The surface this binder covered lay on a cupin domain-containing protein from Bacteroidota, where short stretches of strand met the neighboring loops. It mixed exposed hydrophobic side chains with charged ones and open backbone. Facing it was a helical minibinder of 89 residues, which presented mainly its first and fourth helices.

The target sequence: MNVFHQLESTPEKEIFGGWFGRMIHGENMTISYFRAKAGSILPRHSHPHEQISTVLEGELELTIGEETRICRLGDVAVIPSNVEHQARALTDVRVMDVFAPVREDYR

The starting binder: NNGGLSPEEEQAARERLSNFFYDKYPKKWQEIAARAEAGEADEALAEVDAALSLLSSGEEDIFRKNFPEQHEIFLAAFSALRERVLALR

All structures and outcomes here came from computational prediction, not measurement, and real binding may differ. Each trial changed the working design, meaning the best binder so far, and was compared with it.

The first trial was Q70R, in the binder's fourth helix. Gln70 lay against the target's Arg44 and hydrogen-bonded to its backbone and to target Gln86. Bearing this replacement, the binder was predicted to bind much less strongly. No reliable arrangement of the complex emerged. A positive charge beside the target's arginine may have been unwelcome, as may the extra length.

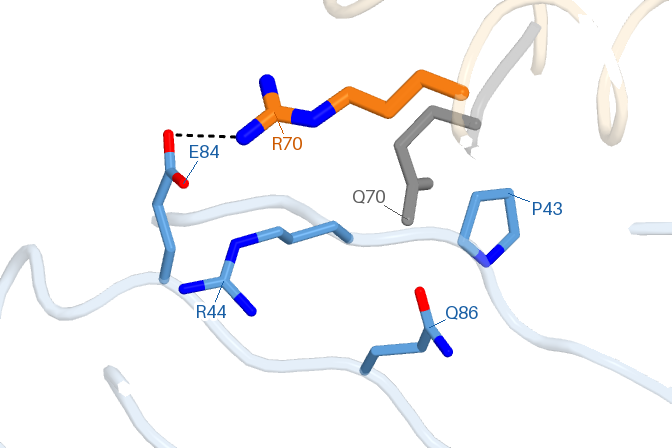
Q70R near target Pro43, Arg44, Glu84 and Gln86, with the old side chain gray, the new one orange and target residues blue. Dashes in these pictures mark polar contacts in a single prediction; the text goes by what most predictions agree on, which may be fewer bonds.

Q30A shortened a glutamine in the first helix that hydrogen-bonded to the backbone of the target's Ile15. Applied to the working design, it was roughly neutral for predicted binding and was not kept. Alanine made no lasting contact, so the bond apparently contributed little, perhaps because water could serve as an equally good partner.

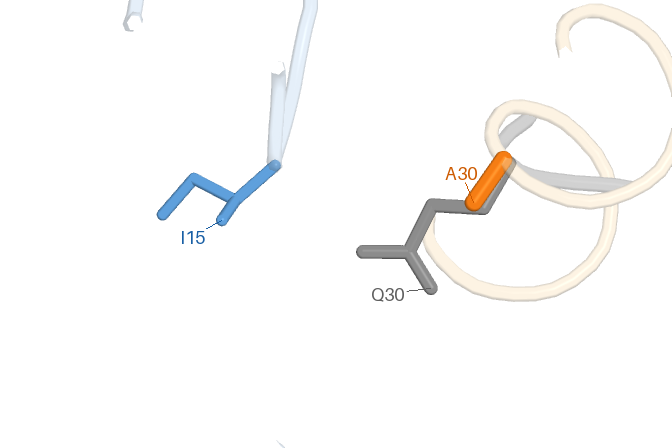
Q30A beside target Ile15.

Next door, W29R replaced a tryptophan that rested on the target's Glu14, Phe16 and Gly17. This yielded a binder expected to grip far less firmly, and its position on the target became uncertain. Although arginine could in principle pair with Glu14, a flexible, charged chain was probably a poor substitute for a flat ring here.

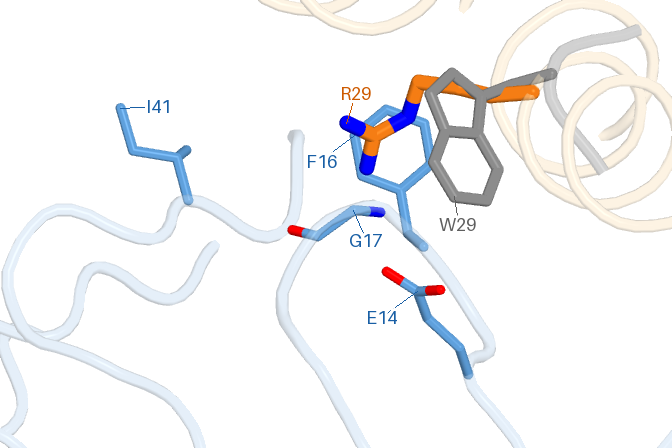
W29R laid onto the earlier design's pose, with target Glu14, Phe16, Gly17 and Ile41.

R84V changed the fourth-helix arginine that formed a salt bridge with the target's Glu14. Given this replacement, the variant was expected to fall far short of the working design in binding. It had no dependable docked position. Valine has neither the charge nor the reach to meet the glutamate, which suggested that the salt bridge mattered.

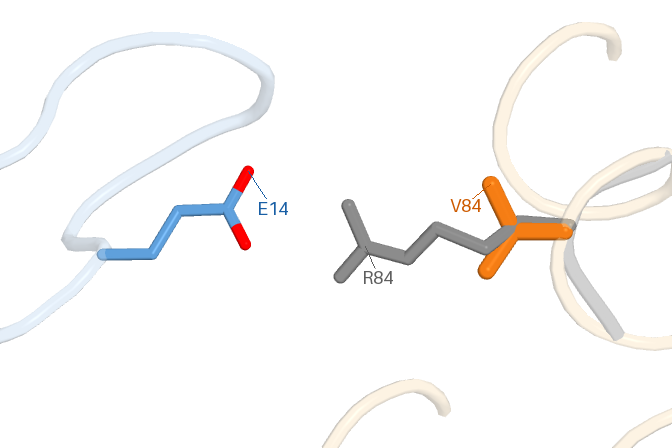
R84V laid onto the earlier design's pose, with target Glu14.

Q70M returned to the glutamine that bonded to the target's Arg44 backbone and Gln86. Grafting methionine onto the working design loosened its predicted grip, and the model could not place the binder with confidence. Methionine is similar in length but lacks the amide, so it plausibly crowded polar groups without satisfying them.

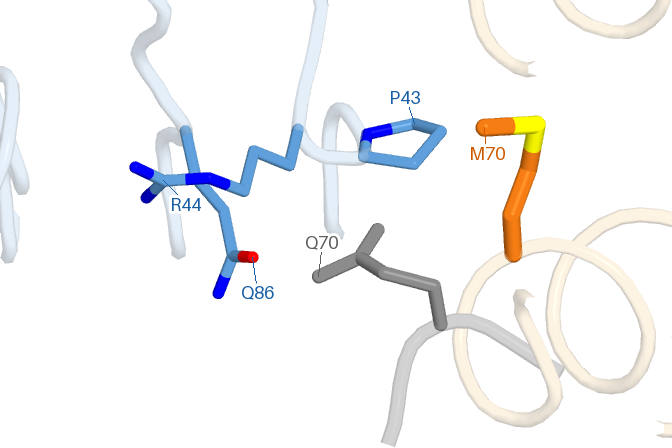
Q70M among target Pro43, Arg44 and Gln86.

Y22F/E69V altered both contacting helices. The binder's Tyr22 leaned on target His45, while its Glu69 only grazed target Gln86. Once both replacements were made, the modelled grip was far looser, with no trustworthy complex to inspect. Losing the tyrosine hydroxyl or putting a branched valine in the helix could have been responsible, and the trial could not separate them.

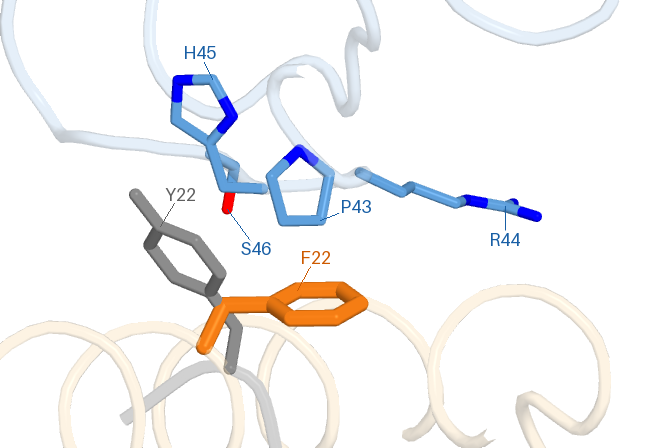
Y22F with target Pro43, Arg44, His45 and Ser46.

Q70T/F74T put two threonines in the fourth helix. It removed Gln70, the partner of target Arg44 and Gln86, and Phe74, which covered target Phe16 and Pro43. Bearing the pair, the binder was predicted to bind with about the same strength, and the working design stayed. Thr70 settled against Pro43, Thr74 just brushed it, and the binder's Tyr22 picked up contact with target Arg103. These new contacts may have offset the losses. Neither original side chain was therefore indispensable, at least when both shrank together.

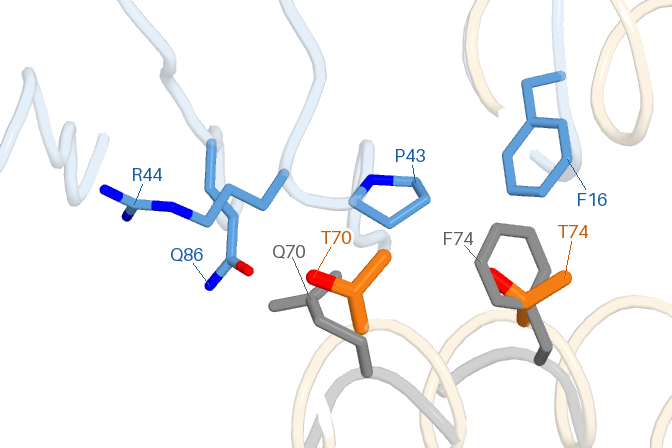
Q70T/F74T facing target Phe16, Pro43, Arg44 and Gln86.

I73F/A77L enlarged two residues one helical turn apart. The binder's Ile73 sat against target Ile41 and Pro43, and its Ala77 against target Phe16. Applied to the working design, the pair strongly disfavored predicted binding, leaving the docking unresolved. Hydrophobic side chains suit such neighbors chemically, so the likelier problem was too much bulk at one or both positions.

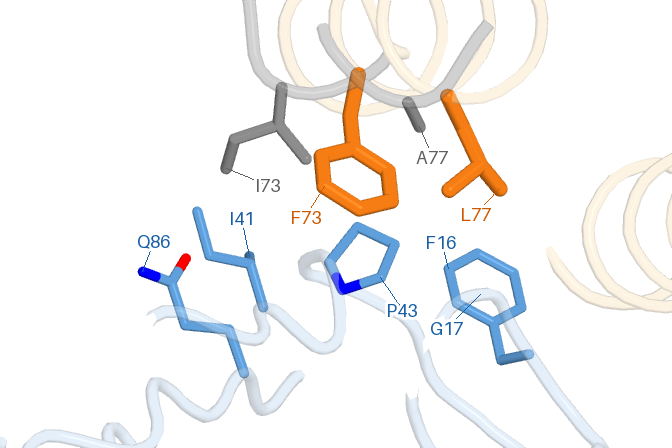
I73F/A77L with target Phe16, Gly17, Ile41, Pro43 and Gln86.

A77G removed the methyl group with which the binder's Ala77 touched target Phe16. It yielded a binder predicted to grip more firmly, and this became the working design. Gly77 had only a glancing contact with the ring. Glycine usually costs a helix some stability, but here the extra room may have let the surrounding side chains seat better.

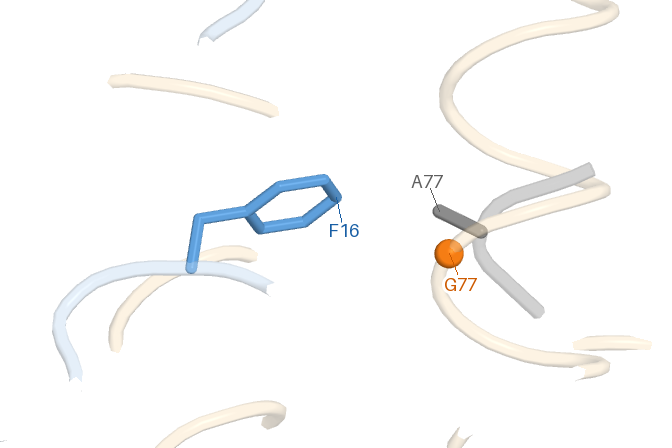
A77G next to target Phe16.

Q30Y came next. In the new working design, Gln30 both nestled against target Ile15 and bonded to its backbone. Given the tyrosine, the variant was expected to bind far more weakly, and no convincing complex formed in the model. Since alanine had been tolerated, an ill-fitting ring seemed a better explanation than the lost hydrogen bond.

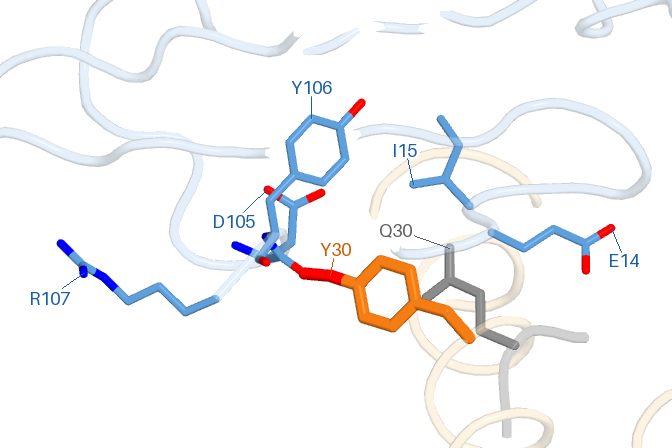
Q30Y with target Glu14, Ile15, Asp105, Tyr106 and Arg107.

F21Y/G77R added a hydroxyl to the binder's Phe21, which lay across target Leu42, Pro43 and His45, and replaced the glycine that skimmed target Phe16. Grafting these onto the working design greatly loosened its predicted grip and left its placement in doubt. Both brought polar groups toward largely nonpolar surface, and arginine added considerable bulk, so either could have done the damage.

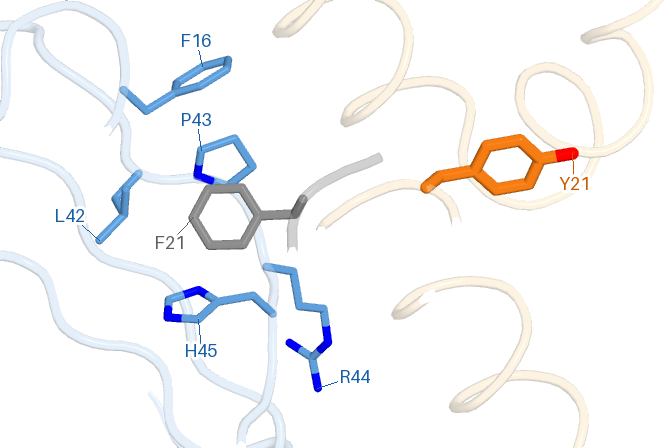
F21Y laid onto the earlier design's pose, with target Phe16, Leu42, Pro43, Arg44 and His45.

Q30R offered a longer, charged side chain in place of the glutamine that touched and hydrogen-bonded to target Ile15. Once it was made, the binder was expected to hold the target more loosely. Yet Arg30 kept both interactions, and the binder's Pro26 gained contact with target Phe16. The contacts did not explain the decline.

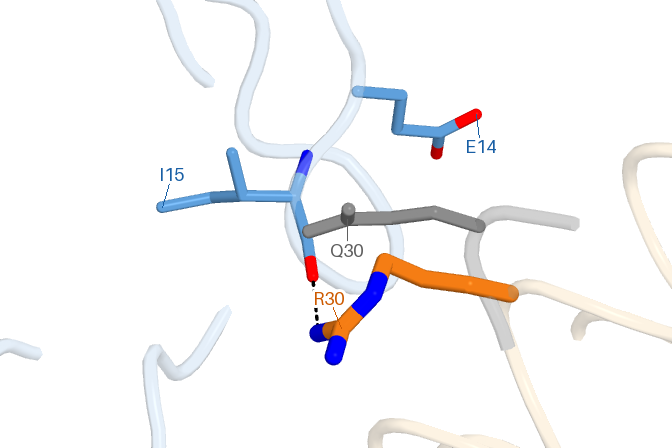
Q30R beside target Glu14 and Ile15.

F74L/G77R changed the binder's Phe74, which covered target Phe16 and Pro43, along with Gly77 at the fringe of Phe16. Bearing both, the binder was predicted to bind much less strongly and could not be docked reliably. Arg77 had now featured in two large losses, making it the natural suspect, though it was never tested alone.

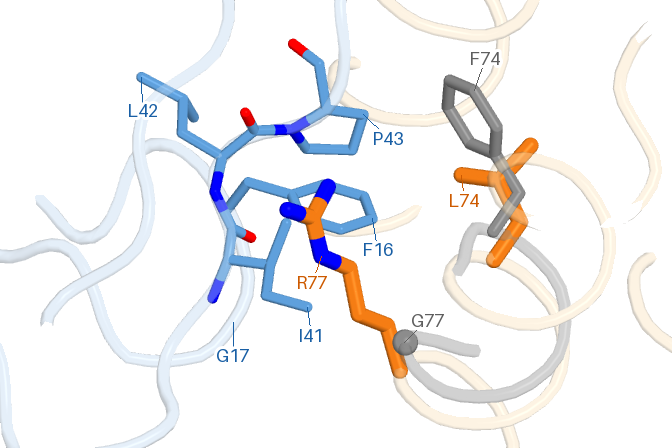
F74L/G77R laid onto the earlier design's pose, with target Phe16, Gly17, Ile41, Leu42 and Pro43.

Q70L put a branched hydrocarbon where the binder's Gln70 bonded to the target's Arg44 backbone and Gln86. Applied to the working design, it sharply disfavored predicted binding, with no credible pose remaining. Set beside the arginine, methionine and threonine results, this suggested a site that preferred uncharged polar side chains of modest size.

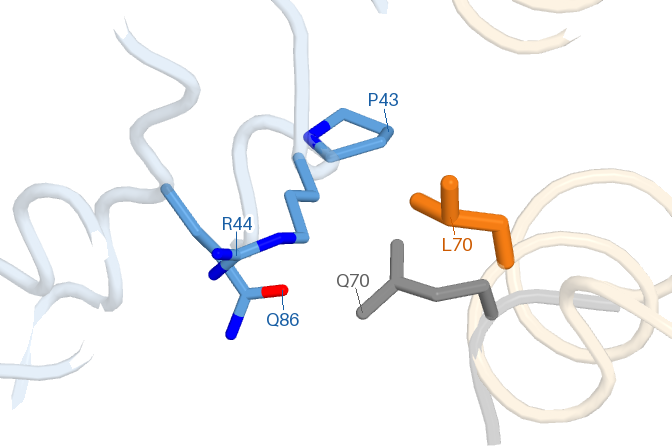
Q70L among target Pro43, Arg44 and Gln86.

G77W swapped the smallest residue for the largest, at the spot where the binder lightly touched target Phe16. It yielded a binder expected to grip far less firmly, and the model found no settled position for it. Aromatic rings often stack well, but there was probably no room here. This agreed with the gain from glycine and the losses in variants carrying leucine or arginine.

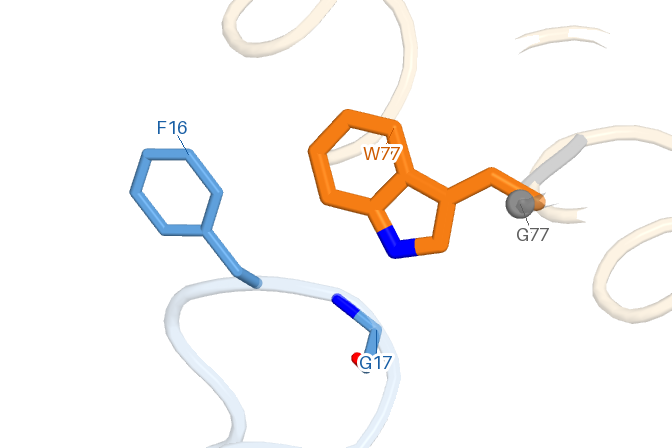
G77W with target Phe16 and Gly17.

Y22W enlarged the binder's Tyr22, which by then rested on target Ser46 and His47. Given tryptophan, the variant was expected to fall well below the working design, a large loss that left the bound arrangement unclear. The broader ring may have fitted this loop poorly. Like the earlier phenylalanine, it also lacked tyrosine's hydroxyl, although no hydrogen bond from that group had been seen.

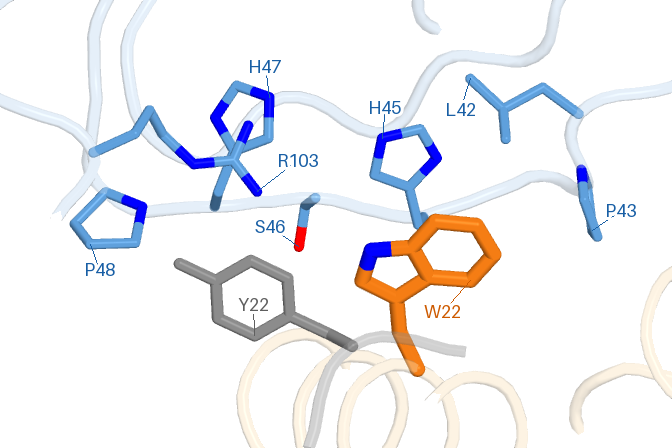
Y22W with target Leu42, Pro43, His45, Ser46, His47, Pro48 and Arg103.

W29Y/S56G changed the tryptophan lying on target Glu14, Phe16 and Gly17, plus a second-helix serine with no persistent target contact. Grafting the pair onto the working design improved its predicted grip, and both were carried forward. Tyr29 preserved the packing and added hydrogen bonds to Glu14 and the Gly17 backbone, while Gly56 stayed clear of the target. A ring with a polar tip suited this mixed patch and was the likelier cause, though neither replacement was tried separately.

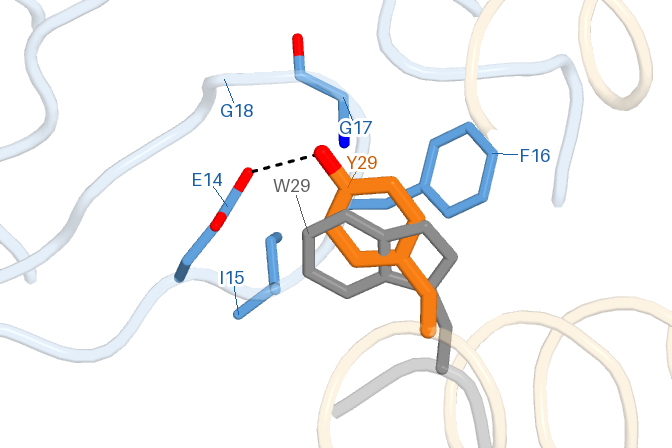
W29Y against target Glu14, Ile15, Phe16, Gly17 and Gly18.

Q11K added a positive charge early in the first helix, where Gln11 had no regular contact with the target. Once it was made, the modelled grip was looser than the working design's. Lys11 did not engage the target either, so the interface offered no explanation.

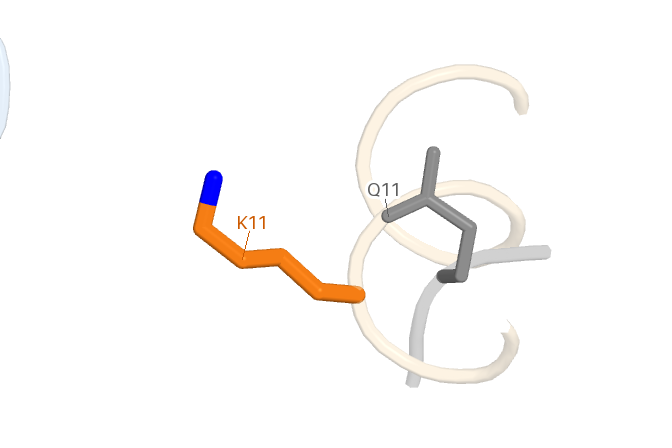
Q11K, with no target residue close enough to be drawn.

P26I replaced a first-helix proline that only just reached the target's Ile15 and Phe16. Bearing isoleucine, the binder was predicted to bind much more strongly, and it became the working design. Ile26 pressed against Phe16, as did the binder's Ile73. Elsewhere, binder Glu15 met target Glu84 and binder Asn19 met target Ser46, while Gln70 lost its bond to target Gln86. Isoleucine probably covered the exposed ring better, and removing proline, which disrupts helical hydrogen bonding, may have let the helix adjust.

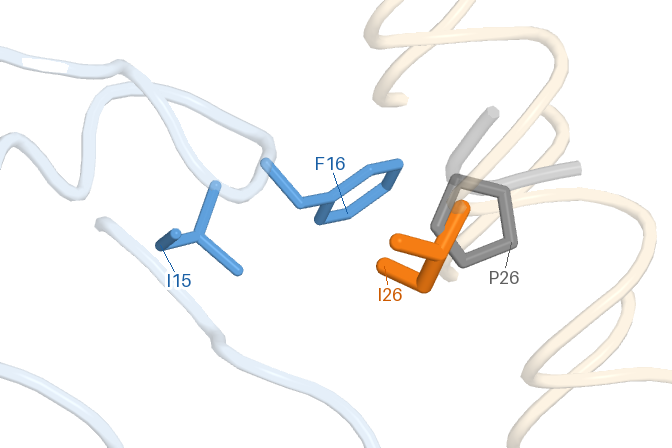
P26I beside target Ile15 and Phe16.

The best design overall carried P26I/W29Y/S56G/A77G. Its predicted binding was far better than the starting binder's, and its interface was modelled with confidence.

The final binder: NNGGLSPEEEQAARERLSNFFYDKYIKKYQEIAARAEAGEADEALAEVDAALSLLGSGEEDIFRKNFPEQHEIFLAGFSALRERVLALR

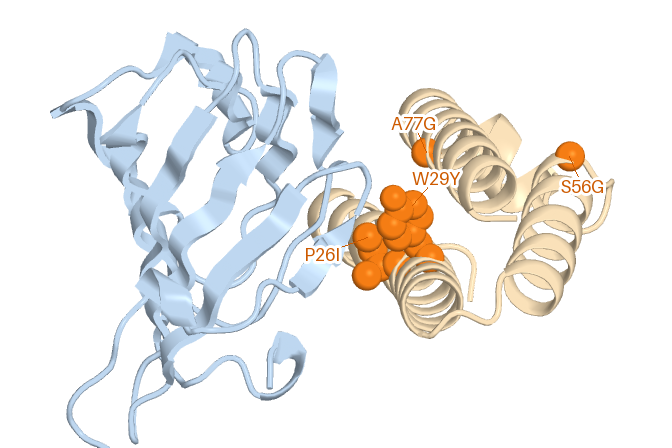
The whole final complex, with the target pale blue, the binder pale orange and side chains that differ from the start as orange spheres.

The predictions favored a binder that enclosed the target's Phe16 and Pro43 with well-fitted hydrophobic side chains. Binder Ile26, Ile73 and Phe74 did that job, although Phe74 could be traded away in the double threonine variant. Position 77 did best with no side chain. At the target's Glu14, the model favored a positive partner at binder position 84 and an aromatic ring at 29, preferably a tyrosine able to hydrogen-bond there and to the Gly17 backbone.

Along the target loop from Arg44 to Ser46, the favored design used uncharged polar residues: Gln70 and Asn19 for hydrogen bonds, and Tyr22 for packing. The final model also left binder Glu15 near the like-charged target Glu84, a contact not worth copying on this evidence. The predictions argued against bulk at binder position 77, tyrosine or arginine at 30, arginine at 29, tryptophan at 22, and arginine, methionine or leucine at 70.